The target was a STAS/SEC14 domain-containing protein from Pontibacter.

Target sequence: MSSETHDFLLLTLHKEEQLLRSQWLRNVTSAEYREGVKVLKNCIVQHEIELWLTDSRLLDTILFADQQWLKREIGPLFKSSSLQRIARVLTEDVFNYIWLENIVQQIKEEHEVTVELAQFSSLEAAFDWLRME

Starting minibinder: MSKKDEYLEKLEELVKELGIDMEEFEKFKEMFREFGNLTKEEIVKFAVIFIYFMLNGKFVVAWNEEKAKKIAKKIRKKFN

Every structure, and every verdict on whether binding rose, fell or held, was computed rather than measured.

## Variant 1: E34G, L38I, E42S, F46W

The starting design, our first template, received E34G, L38I, E42S and F46W. Binder E34 had touched target F64, L38 had grazed N102, E42 had met Q105, and F46 had rested on I98, E101 and N102. The predicted effect was negative, and the edits were dropped. No reliable pose emerged, so contacts could not explain the loss.

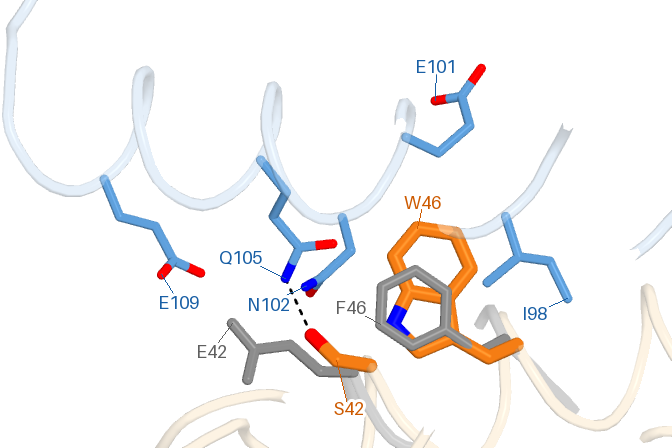
F46W and E42S near target I98, E101, N102, Q105 and E109, with old side chains gray, new ones orange and target residues blue. Only one of the repeated predictions is pictured each time, with dashes for its possible hydrogen bonds; the text goes by what most predictions agree on, which may be fewer bonds.

## Variant 2: K27R

In the binder's second helix, K27R replaced a lysine lying against target F95. It was predicted to be tolerated, without a gain, so the template stayed. Arginine touched the same ring, probably because both side chains offer a long aliphatic stem.

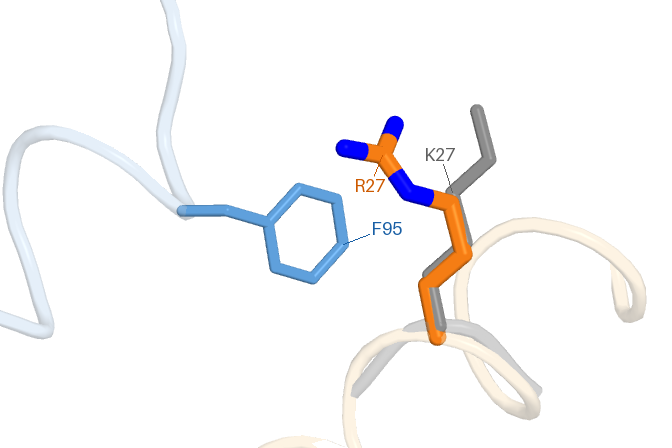
K27R beside target F95.

## Variant 3: F46N, G57R

F46N changed the third-helix ring covering target I98, E101 and N102, while G57R changed a loop residue skimming target E92. The pair was predicted to diminish binding sharply and was discarded. The binder could not be placed with confidence. Losing a large hydrophobic surface or a flexible glycine could each have contributed.

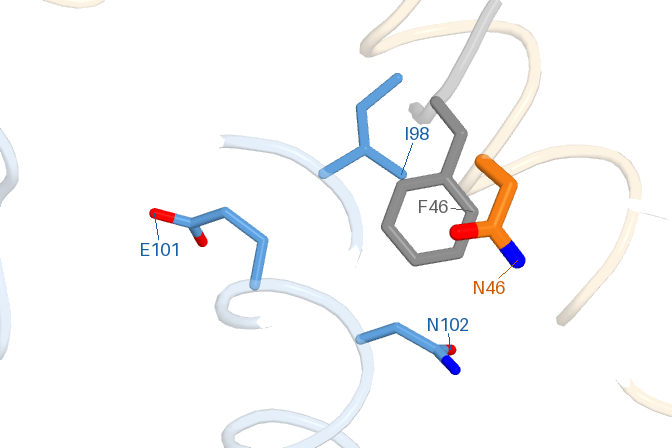
F46N with target I98, E101 and N102.

## Variant 4: F35L, K58H

Next came F35L, where the binder's second helix met target I98 and N102, and K58H, in a loop just reaching target E92. This was computed to be highly unfavorable, and the template stood. With no trustworthy pose, the cause remained open.

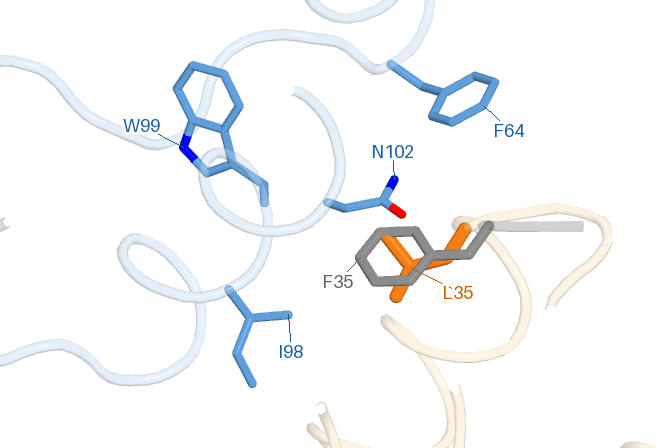
F35L among target F64, I98, W99 and N102.

## Variant 5: M31Q, V61P

M31Q altered a second-helix methionine nestled against target F95 and I98, and V61P a loop valine with no lasting target contact. Together they were predicted to boost binding greatly, and this became the template. Q31 kept the methionine's partners and added a hydrogen bond to the F95 backbone, while P61 made no stable contact. The bond may have helped, or proline may have stiffened the loop in a useful shape.

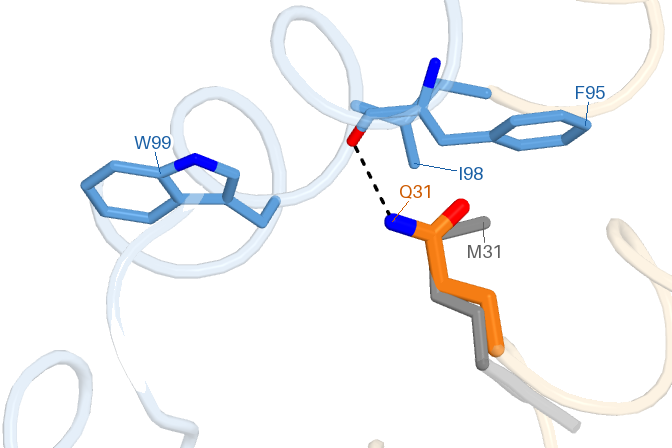
M31Q with target F95, I98 and W99.

## Variant 6: E42N, F53Y

E42N and F53Y both fell in the binder's third helix. E42 had touched target Q105, close to the similarly charged E109, and F53 had leaned on target E92 and V94. The predicted effect was strongly negative, and neither edit was kept. N42 hydrogen-bonded to E109 and Y53 retained the old partners, so the contacts offered no clear explanation.

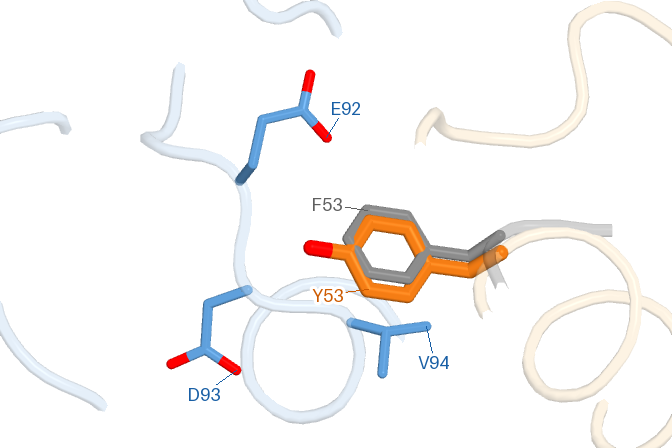
F53Y near target E92, D93 and V94.

## Variant 7: K4L, K27R, E30D, Q31M

K4L and E30D changed helical positions that made no regular target contact. K27R returned to the site beside target F95, and Q31M removed the glutamine bonded to that residue's backbone. The set was predicted to be advantageous and became the template.

R27 still touched F95, M31 met F95 and I98 without the hydrogen bond, and binder F35 now reached target W99. No single edit could be credited. The bond appeared dispensable, though, hinting that the retained P61 had mattered in variant 5.

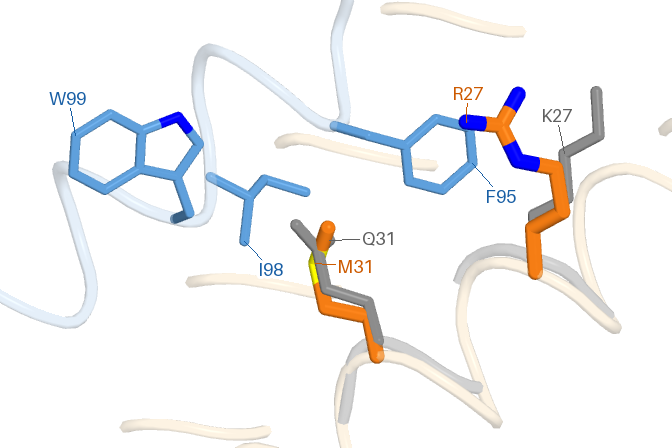
Q31M and K27R with target F95, I98 and W99.

## Variant 8: F28L, E34W, I49Y, F53V

In the second helix, F28L and E34W changed the partners of target I98 and F64, respectively. In the third, I49Y changed a partner of target Y97 and I98, and F53V one of E92 and V94. The combination was predicted to be very damaging and was set aside.

L28 switched to F95, W34 stayed on F64, Y49 lost I98 and V53 lost E92. Binder E42 and F59 also let go of target Q105 and D93. Resizing so many side chains probably disturbed the overall fit.

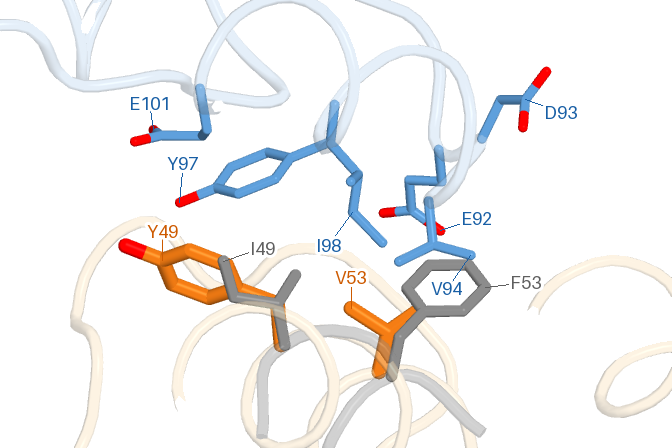
I49Y and F53V with target E92, D93, V94, Y97, I98 and E101.

## Variant 9: F59M

F59M replaced a ring in the binder's loop that lay against target L90, E92, D93 and Y97. It was computed to be unfavorable, so F59 stayed. Methionine gained a backbone hydrogen bond to E92 but lost D93, suggesting that a broad, flat ring filled this site better than a flexible chain.

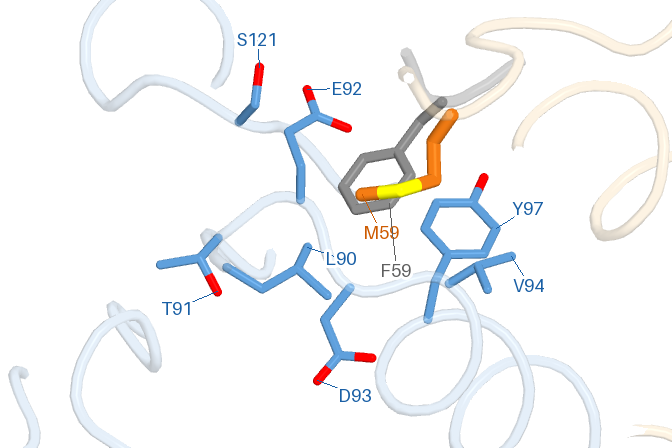
F59M amid target L90, E92, D93, Y97 and their neighbors.

## Variant 10: E34R, F53Y

E34R reversed a charge next to target F64, and F53Y again added a hydroxyl to the ring on target E92 and V94. The edits were predicted to diminish binding markedly and were dropped. R34 only brushed F64, while Y53 kept its partners and hydrogen-bonded to the E92 backbone. Both variants carrying Y53 had fared badly, perhaps because the hydroxyl was costly to strip of water, but neither isolated it.

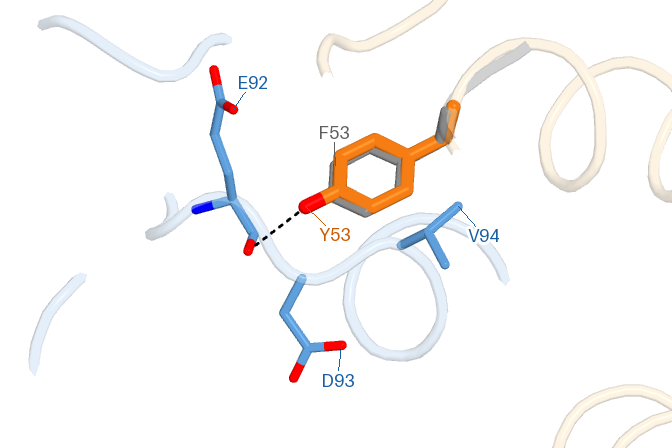
F53Y alongside target E92, D93 and V94.

## Variant 11: A62D

A62D put a charge on a binder loop position with no persistent target contact. The predicted effect was negative, and alanine remained. D62 found no steady partner either, but binder K45 lost its salt bridge to target E101, and F59 lost target D93. The aspartate may have shifted the loop and with it the binder's seating.

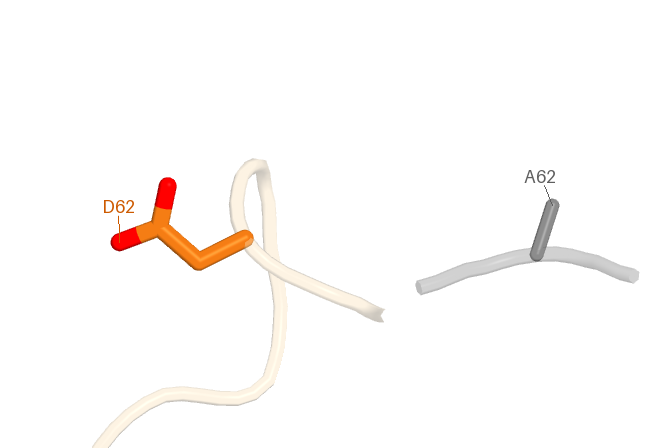
A62D, with the old binder laid onto the new pose and no target residue close enough to draw.

## Variant 12: E34Q

E34Q removed the charge from the binder residue resting on target F64. It was computed to be neutral, leaving the template unchanged. Glutamine held the same contact, so shape seemed to matter more here than negative charge.

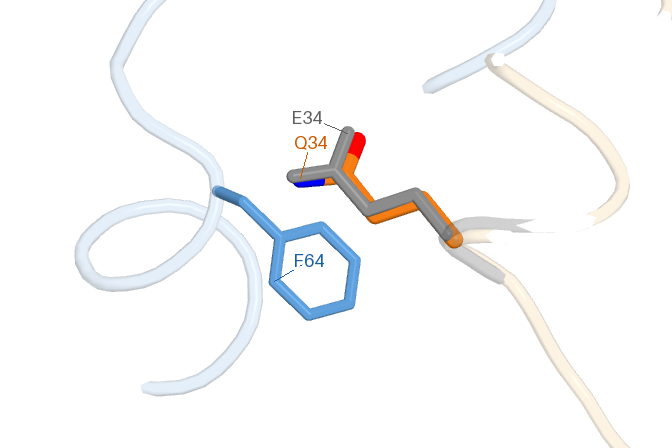
E34Q beside target F64.

## Variant 13: I49M

I49M exchanged the branched side chain on target Y97 and I98 for an unbranched one. This was predicted to be damaging and was not kept. Methionine retained those neighbors and even reached E101. The stiffer isoleucine may simply have fitted more snugly.

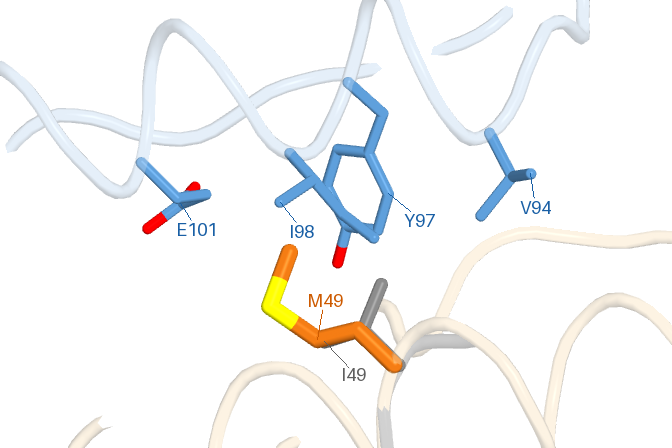
I49M with target V94, Y97, I98 and E101.

## Variant 14: F59H

F59H put a smaller, polar ring where phenylalanine had met target L90, E92, D93 and Y97. The predicted effect was severely negative, and the template held. Histidine hydrogen-bonded to target E92 and S121 but left L90, D93 and Y97, although binder V60 now touched Y97. The polar bonds apparently could not repay the lost packing.

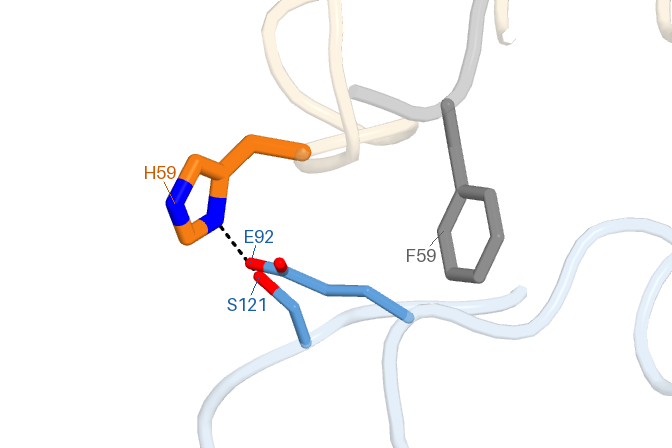
F59H with target E92 and S121, the old binder laid onto the new pose.

## Variant 15: F35L

F35L now came alone, at a ring spanning target I98, W99 and N102. It was predicted to diminish binding greatly, so F35 stayed. Leucine reached only N102, and was likely too small to cover the hydrophobic I98 and W99. This edit could also have accounted for much of variant 4's loss.

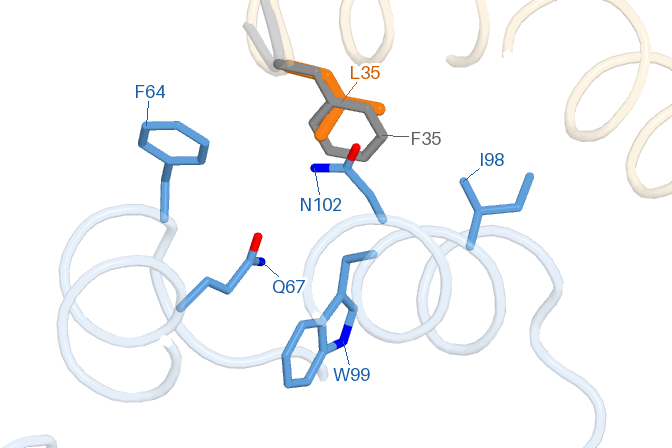
F35L among target F64, Q67, I98, W99 and N102.

## Variant 16: R27N, I49T

R27N shortened the binder's side chain on target F95, and I49T made the one on target Y97 and I98 smaller and more polar. The pair was computed to be very unfavorable and was discarded. The same contacts persisted, leaving the result unexplained, though both replacements offered less nonpolar surface to bury.

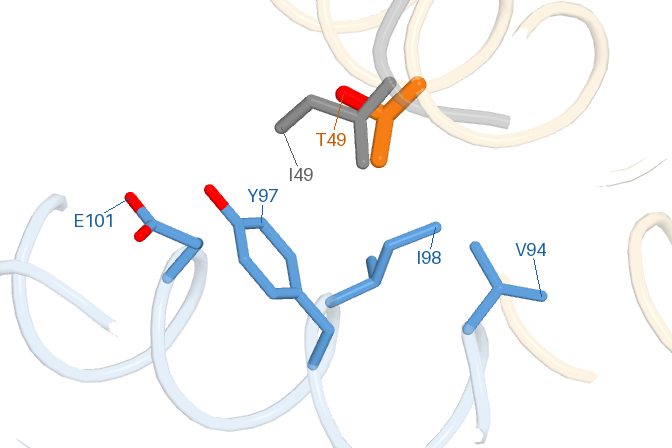
I49T near target V94, Y97, I98 and E101.

## Variant 17: F28G, F35V, F46Y, F59R

F28G, F35V and F46Y replaced binder rings gathered around target I98, while F59R replaced the loop ring by target L90, E92, D93 and Y97. This was predicted to be deeply damaging and went no further. No dependable pose was found, plausibly because so much hydrophobic surface vanished at once.

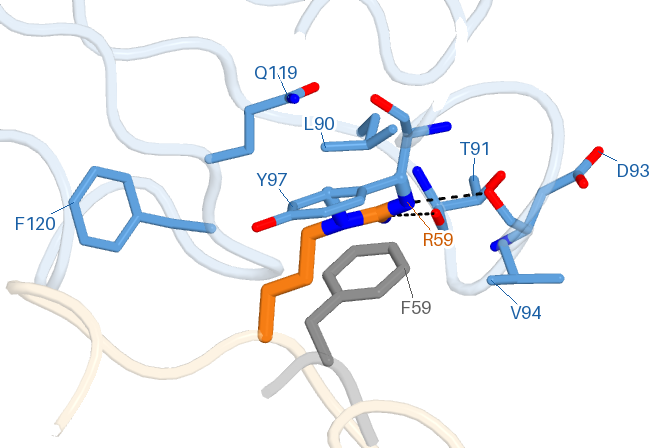
F59R amid target L90, D93, Y97, F120 and their neighbors.

## Variant 18: F32M

F32M changed a second-helix phenylalanine that had no consistent contact with the target. It was predicted to boost binding and entered the template. Methionine only grazed target I98, hardly enough to explain the gain. Its flexibility may have let neighboring binder residues settle better.

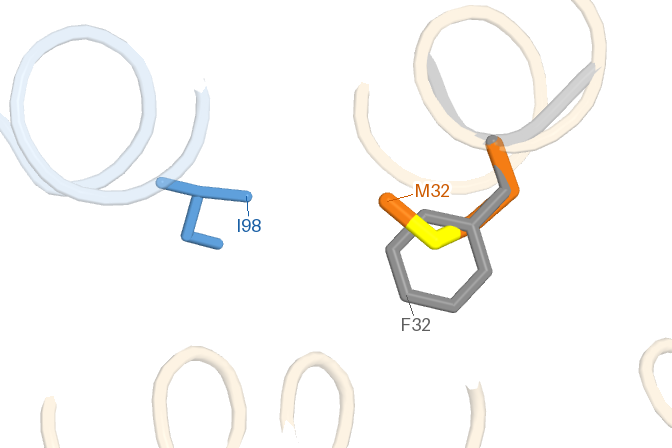
F32M beside target I98.

## Variant 19: E42H, F46M, F50W, F59M

E42H, F46M and F50W ran along the binder's third helix, where E42 had met target Q105, F46 had covered I98, E101 and N102, and F50 had touched F95. F59M revisited the loop site on target L90, E92, D93 and Y97. The predicted effect was heavily negative, and the edits were dropped.

H42 kept Q105 and W50 added target V94, while binder F28 and A62 picked up target F95 and F120. However, M46 lost N102, and M59 again traded D93 for a backbone hydrogen bond to E92. Removing those rings may have outweighed the additions.

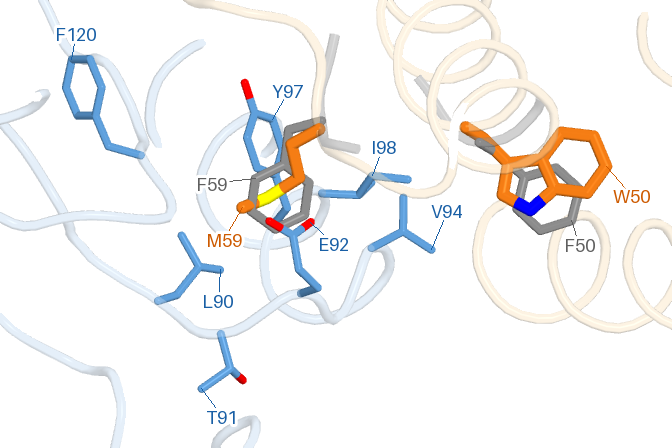
F59M and F50W with target L90, T91, E92, V94, Y97, I98 and F120.

## The resulting design and its lessons

The best design was variant 18, carrying K4L, K27R, E30D, F32M and V61P. It was predicted to bind far better than the start, with a confidently modelled interface.

Final sequence: MSKLDEYLEKLEELVKELGIDMEEFERFKDMMREFGNLTKEEIVKFAVIFIYFMLNGKFVPAWNEEKAKKIAKKIRKKFN

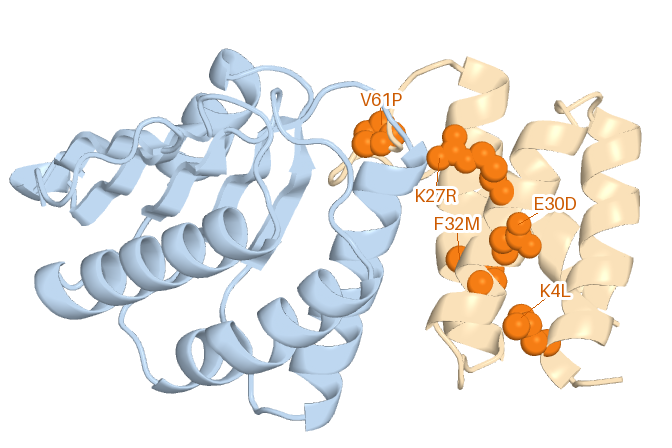
The final complex, with the target pale blue, the binder pale orange and side chains that differ from the start as orange spheres.

The predictions favored a hydrophobic binder face against the target helix bearing V94, F95, Y97, I98 and W99. Single edits supported phenylalanine at binder positions 35 and 59, the latter also reaching target L90, E92 and D93, and isoleucine at 49. Binder F28, F46, F50 and F53 looked worth keeping too, although they were only changed in combinations. M31 completed this face, with a long side chain at 27, glutamate or glutamine at 34, K45 pairing with target E101, and W63 against target F120.

Away from the main contacts, the predictions favored methionine at binder position 32, alanine over aspartate at 62 and, less certainly, proline at 61. They argued against shrinking the central rings or making them polar, even when that bought a new hydrogen bond.